# Fitting a minibinder against a helix and a strand

How does a small protein hold on to oily side chains and polar backbone at once? The first favor close packing away from water, while the second needs hydrogen-bond partners when water leaves. That is our problem on phosphoribosylformylglycinamidine synthase from Streptosporangiaceae, at a site where a helix lies beside a strand.

Here is the target: MLIQLTMRKAHGLPMPGSPVDGIRIMALLPSRWHKDLTQATGDIVIRVRTDESTTTAQVRAVVTEILTNPEVDNWELVTCRTLLAKNHEEDAAEGGNQ

And here is our starting binder, 94 residues long: SNLTEEQKERVRRIARGVVARIRAGEPVKDIARFTFNEAEKLSLEELDFLYIALIAEKNRYYEESPPSEEVMDAALQAYYAIGAAYAKREEELQ

Folding the sequences together gives this model.
Amino acid sequence: MLIQLTMRKAHGLPMPGSPVDGIRIMALLPSRWHKDLTQATGDIVIRVRTDESTTTAQVRAVVTEILTNPEVDNWELVTCRTLLAKNHEEDAAEGGNQ
Amino acid sequence: SNLTEEQKERVRRIARGVVARIRAGEPVKDIARFTFNEAEKLSLEELDFLYIALIAEKNRYYEESPPSEEVMDAALQAYYAIGAAYAKREEELQ
């Protein structure tokens, strides 16, 4: 499952962040997740690939806990969103409203 | 940014070199070593820009070709190599 995490510096200060914080967050994520740091200036954006048994709610809980770490607690999780495979056979899809 | 266009272009060439090595399938340890050796030569400001440049070059590659797990691991180890060079530079500048 592919999930996109968007993290933003905590409210009130539009300060330039160091890209190093993106790497610090990456290092704290579970090693079993395959991760891609897609943006490190302004918001930090990380895409994670998890197995099928890991839910978006579980990912959100893990990341929220990581962001309590003093090294990175100036960052807030703004979005934790499942990226669906839009190419995944839309004509054979669930049949529900889109 | 305080970097000149010449400094930025030099750093972009390093980032392109890292992605070229990933694309060629070089061993992850060799990619990390190349990245660290180049990053050690840079100032902290150039290292910040190297992260930005590497993300941009990697994103272009990933748009062309979805990454395998080995490609993702190589990129991750390159980021860690830059981080190690950054930490070393910070200690030198205390």

Every structure and outcome here is computed, so treat each as a plausible estimate that has not been measured. Each variant is made from the running best and compared with it.

## 1. Y79F

With Y79F, the binder is predicted to hold tighter than the starting design. The tyrosine, on binder helix 4, touches target I23 and L37 and hydrogen-bonds to the L37 backbone. Phenylalanine gives up that bond, keeps both neighbors and adds target M26.

Elsewhere, binder Y51 gains target L37 and A40, while binder K58 loses its packing against target D36 and binder E69 its hydrogen bond to target H34. Perhaps this greasy patch prefers a ring without a hydroxyl. We carry F79 forward.

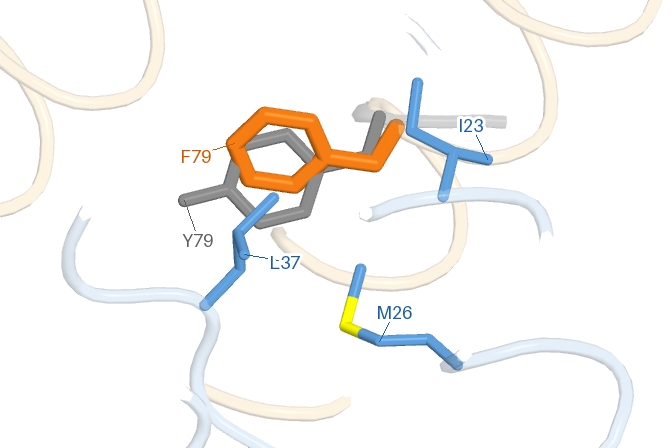
Y79F beside target I23, M26 and L37, with the old side chain in gray, the new one in orange and target residues in blue. In every panel, a dashed line is a polar contact in that particular model; a bond that most other predictions lack is treated as absent in the text.

## 2. K58Y

The short version for K58Y: far worse predicted binding. The lysine, on binder helix 3, forms a salt bridge with target D36 and a hydrogen bond to the backbone of target L37. With tyrosine, the binder cannot be placed reliably, plausibly because a neutral ring cannot replace that charged tip. We keep K58.

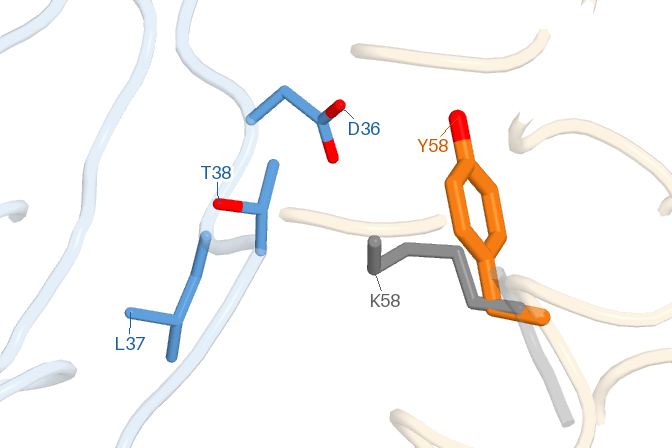
K58Y laid onto the earlier design's pose, with target D36, L37 and T38.

## 3. M72K

The expected effect of M72K is that binding gets weaker. Methionine, on binder helix 4, rests against target H34 and K35. Lysine loses that packing and brings a positive charge near target R49, so repulsion may contribute. Binder E69 regains its hydrogen bond to target H34, apparently too little to compensate. M72 stays.

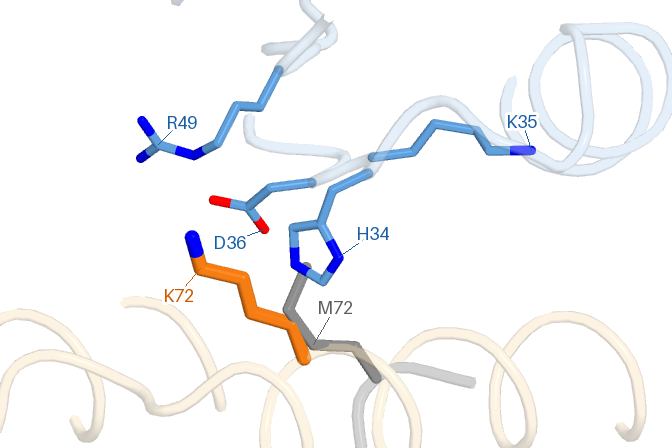
M72K with target H34, K35, D36 and R49.

## 4. L47I

For L47I, the computed call is better. Neither side chain makes a lasting target contact from this spot on binder helix 3, although binder I55 now reaches target A40. The differently branched side chain might adjust how the helix sits, but the contacts leave the cause open. I47 joins the running best.

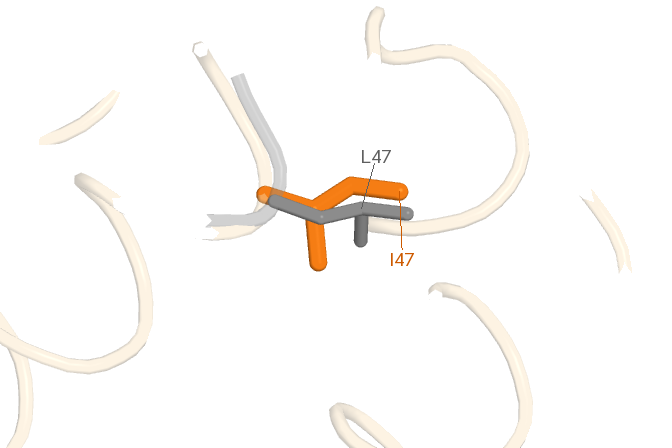
L47I, with no target residue close enough to be drawn.

## 5. K58M

With K58M, we expect a far looser binder than the running best. Methionine is long and flexible like lysine, but can neither pair with the charge of target D36 nor donate a hydrogen bond to target L37. No dependable pose emerges, suggesting that shape alone is insufficient. Lysine remains.

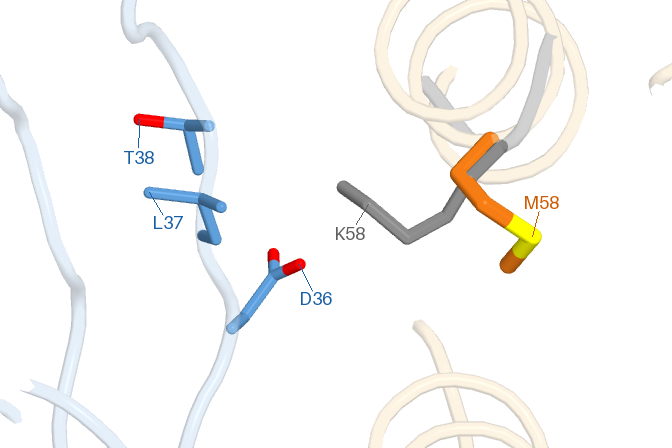
K58M superimposed on the earlier design's pose, beside target D36, L37 and T38.

## 6. I55F

In short, I55F gives much worse modelled binding. Isoleucine, on binder helix 3, lies along target L37, T38, Q39 and A40, where the strand runs into a loop. With phenylalanine, the binder's placement becomes uncertain. The ring is probably too bulky for this close fit, and we keep I55.

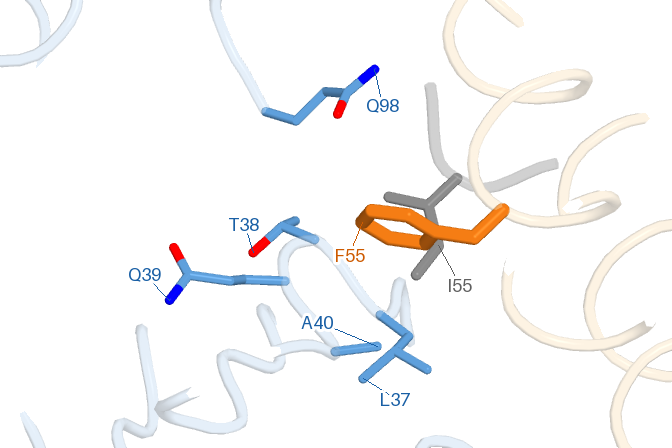
I55F with target L37, T38, Q39 and A40.

## 7. K58F

The predicted effect of K58F is that binding gets far weaker. Phenylalanine offers nothing to replace lysine's polar links to target D36 and L37, and no convincing complex forms. Extra hydrophobic surface seems a poor trade for those links, so we drop the edit.

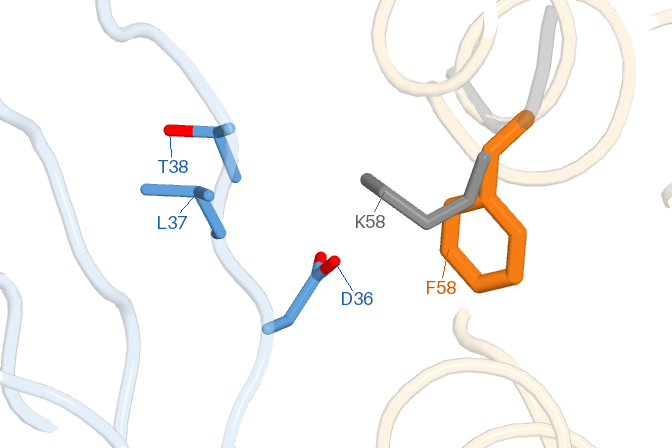
K58F laid onto the earlier design's pose, near target D36, L37 and T38.

## 8. F79L

On F79L, the prediction is far worse. Phenylalanine spans target I23, M26 and L37, bridging helix and strand, whereas leucine reaches only I23. Binder Y51 also loses a hydrogen bond to the backbone of target G22, and binder I52 and I55 lose target A40 and Q39, respectively. This position appears to need reach as well as hydrophobicity. F79 stays.

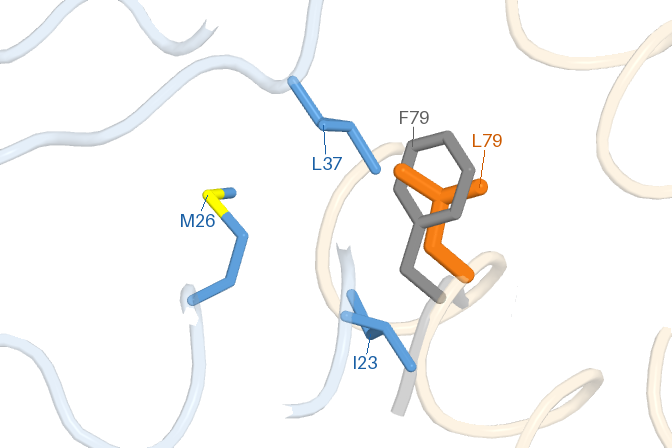
F79L with target I23, M26 and L37.

## 9. Y80L

Y80L leaves predicted binding on par with the running best. Tyrosine, on binder helix 4, covers target I23 and A27; leucine retains only A27, and binder F79 loses target M26. In exchange, binder M72 meets target R49 and binder D73 hydrogen-bonds to target H34. Gains and losses may cancel. We continue with Y80.

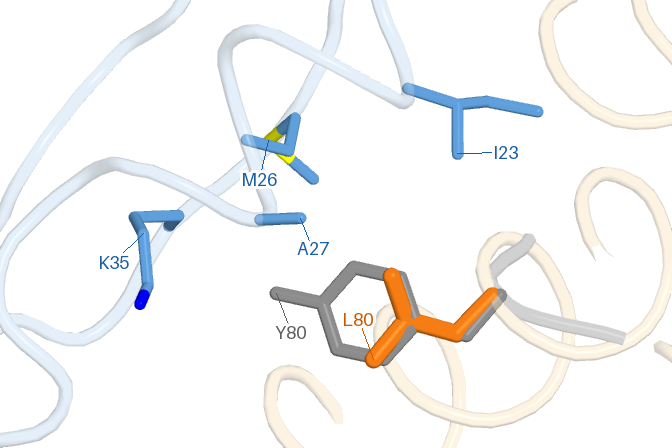
Y80L with target I23, M26, A27 and K35.

## 10. Y86Q

The short version for Y86Q: worse binding is expected. The ring on binder helix 4 lies against target P19 and V20, while glutamine just grazes V20. Binder I52 gains target P19, but binder Y51 loses its links to target G22, L37 and A40. A slimmer, polar side chain presumably covers this nonpolar end of the target helix less well. We keep Y86.

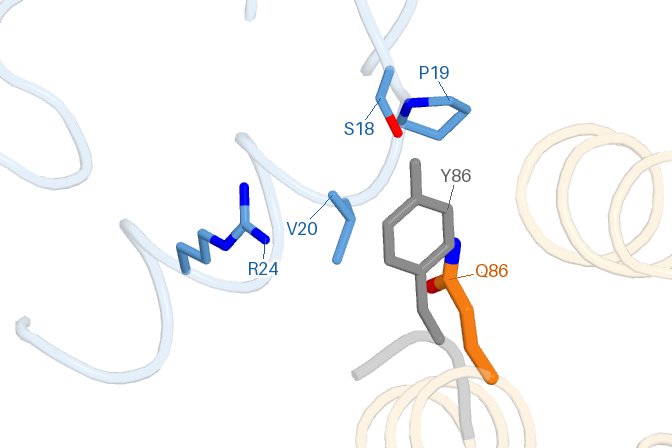
Y86Q with target S18, P19, V20 and R24.

## 11. K58G

K58G makes modelled binding much weaker. Glycine removes the side chain that reaches target D36 and L37, and the binder finds no well-defined position. Glycine may also loosen the helix, but the thread common to tyrosine, methionine, phenylalanine and glycine is the missing charged amine. K58 stays.

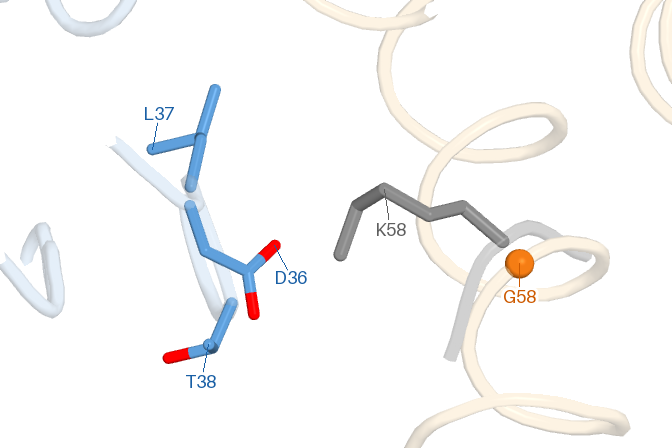
K58G superimposed on the earlier design's pose, with target D36, L37 and T38.

## 12. I82K

For I82K, the computed verdict is far worse. Isoleucine, on binder helix 4, makes a hydrophobic contact with target I23; with lysine, there is no trustworthy bound arrangement. Pressing a charge against that oily side chain would mean shedding water with little in return, which may explain the result. We retain I82.

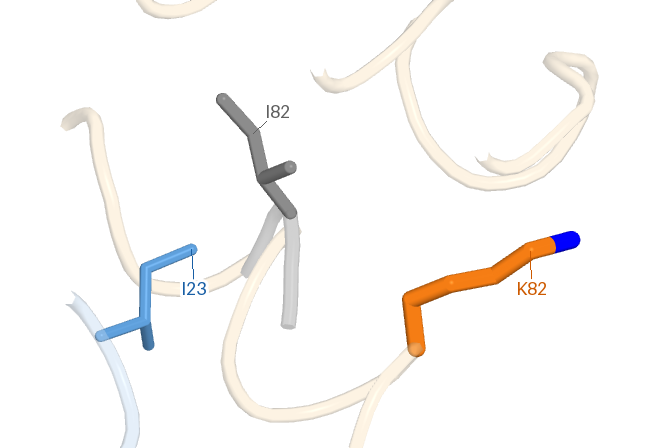
I82K laid onto the earlier design's pose, beside target I23.

## 13. Y51R

With Y51R, the binder is predicted to be far looser than the running best. Tyrosine, on binder helix 3, contacts target V20, I23, L37 and A40 and hydrogen-bonds to the backbone of target G22. With arginine the binder sits differently, and the new side chain meets target L29 and P30 and bonds to the backbone of target L28. The original nonpolar patch probably accommodates a charge poorly. We set the edit aside.

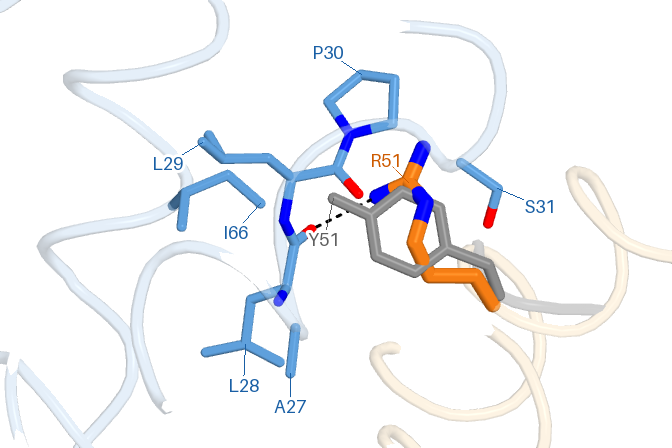
Y51R with the old binder laid onto the new pose, near target A27, L28, L29, P30 and S31.

## 14. F79Y

Put briefly, F79Y means far worse predicted binding. Restoring the hydroxyl restores the hydrogen bond to the backbone of target L37, but costs the contact with target M26. Binder I52 and I55 also lose target A40, and binder I82 loses target I23.

The penalty is larger than the gain from the opposite edit in variant 1, possibly because the binder, now carrying I47, has more packing to lose. An added hydrogen bond need not pay for what it disturbs. We keep F79.

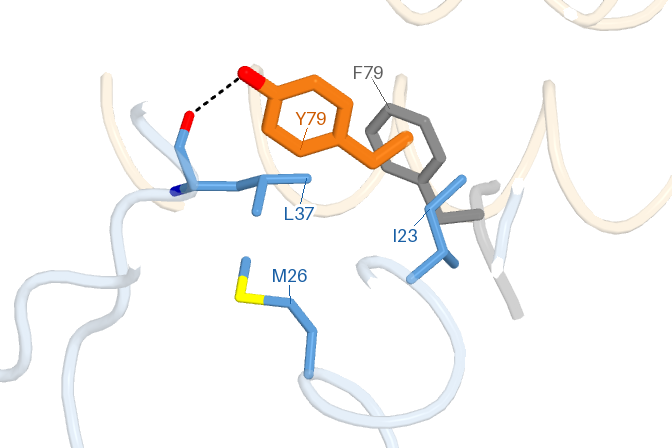
F79Y with target I23, M26 and L37.

## 15. Y51V

The expected effect of Y51V is that binding gets stronger. Valine keeps target I23 and adds P19, giving up target V20, L37, A40 and the bond to G22. Binder D48 gains a hydrogen bond to target S18 and binder I52 reaches target P19, while binder M72 and Y86 lose target K35 and P19, respectively.

A compact nonpolar side chain may let helix 3 settle against the start of the target helix. V51 enters the running best.

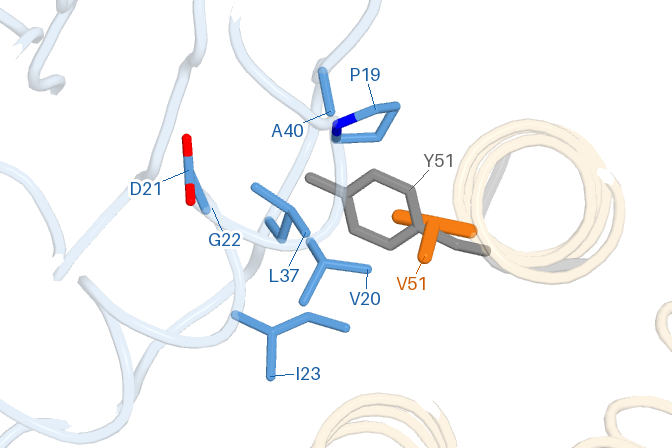
Y51V with target P19, V20, G22, I23, L37 and A40.

## 16. M72E

For M72E, the computed call is no real difference. By now methionine only brushes target H34, K35 and D36, and glutamate instead forms a salt bridge with target R49. Together with M72K, this suggests that negative charge is tolerated better than positive, though the cost of shedding water may offset the bridge. M72 remains.

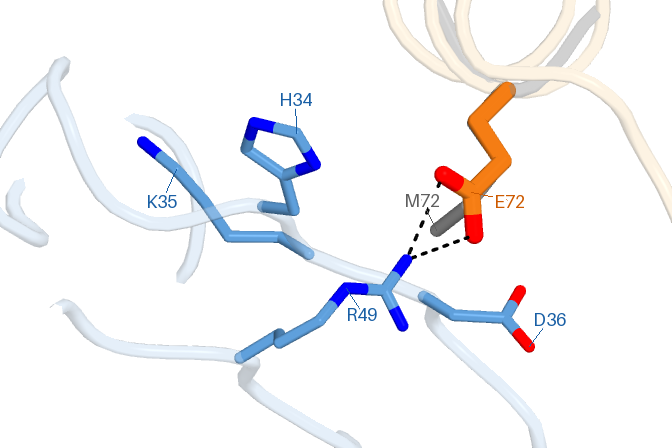
M72E with target H34, K35, D36 and R49.

## 17. D48Q

With D48Q, modelled binding is about level with the running best. From binder helix 3, aspartate and glutamine both hydrogen-bond to target S18 and lean on target P19. The negative charge therefore seems dispensable for this job. We stay with D48.

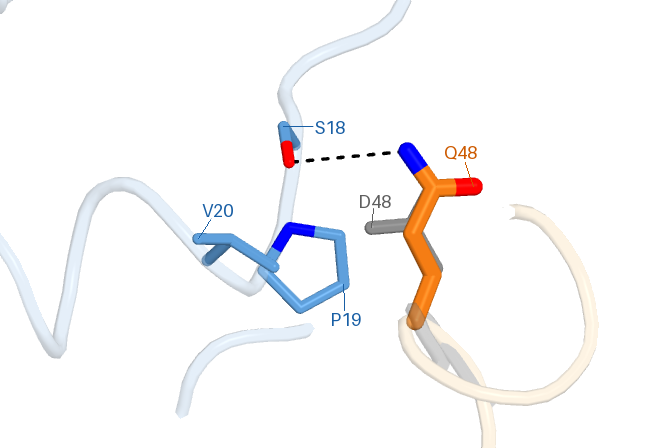
D48Q with target S18, P19 and V20.

## 18. P27K

The short version for P27K: essentially no change in predicted binding. This position lies in a binder loop, where neither proline nor lysine consistently touches the target, which fits the neutral result. We leave P27 in place.

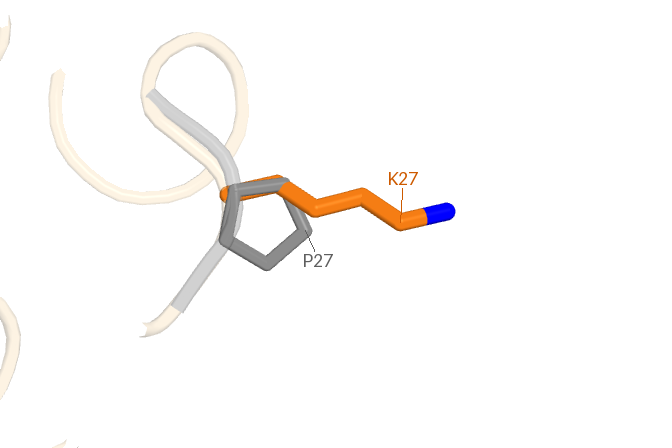
P27K, with no target residue near enough to be drawn.

## What this target wants

The best design overall is variant 15, which carries L47I, Y51V and Y79F. It is predicted to bind far better than the start, with a confidently modelled interface.

Here is its sequence: SNLTEEQKERVRRIARGVVARIRAGEPVKDIARFTFNEAEKLSLEEIDFLVIALIAEKNRYYEESPPSEEVMDAALQAFYAIGAAYAKREEELQ

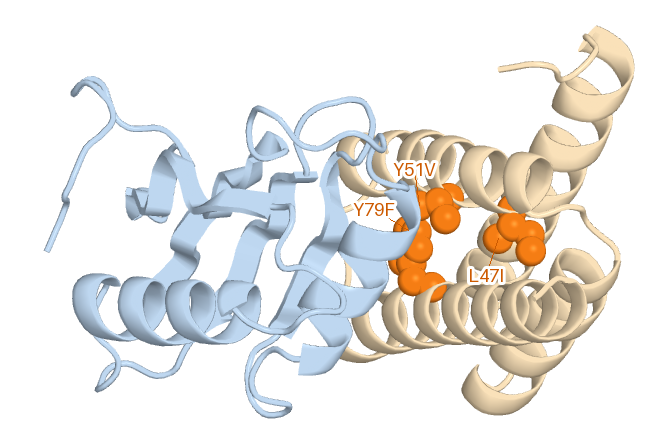
The whole final complex, with the target in pale blue, the binder in pale orange and the side chains that differ from the start as orange spheres.

Along the target strand, the predictions favor specific polar partners beside snug packing. Binder K58 pairs with target D36 and bonds to the backbone of target L37, and every replacement tried fares far worse. Binder I55 fits along the strand and is much preferred to phenylalanine. Binder N59 bonds to the backbone of target T38 and binder Y62 rests on target D36, though neither is varied here.

Around the target helix, the predictions favor nonpolar side chains of a suitable size: on the binder, phenylalanine at 79 to span target I23, M26 and L37, compact valine at 51, isoleucine at 82, and the tyrosine ring at 86 over target V20. They also favor isoleucine at binder position 47, apparently indirectly. Binder positions 27, 48 and 80 tolerate the edits tried, as 72 does glutamate.

They argue against positive charge at binder positions 51 and 82, which face oily surface, and at 72, near target R49. They also disfavor glutamine at binder position 86, and either leucine or an added hydroxyl at 79. Above all, they favor keeping the lysine on the strand and fitting nonpolar side chains closely around target I23.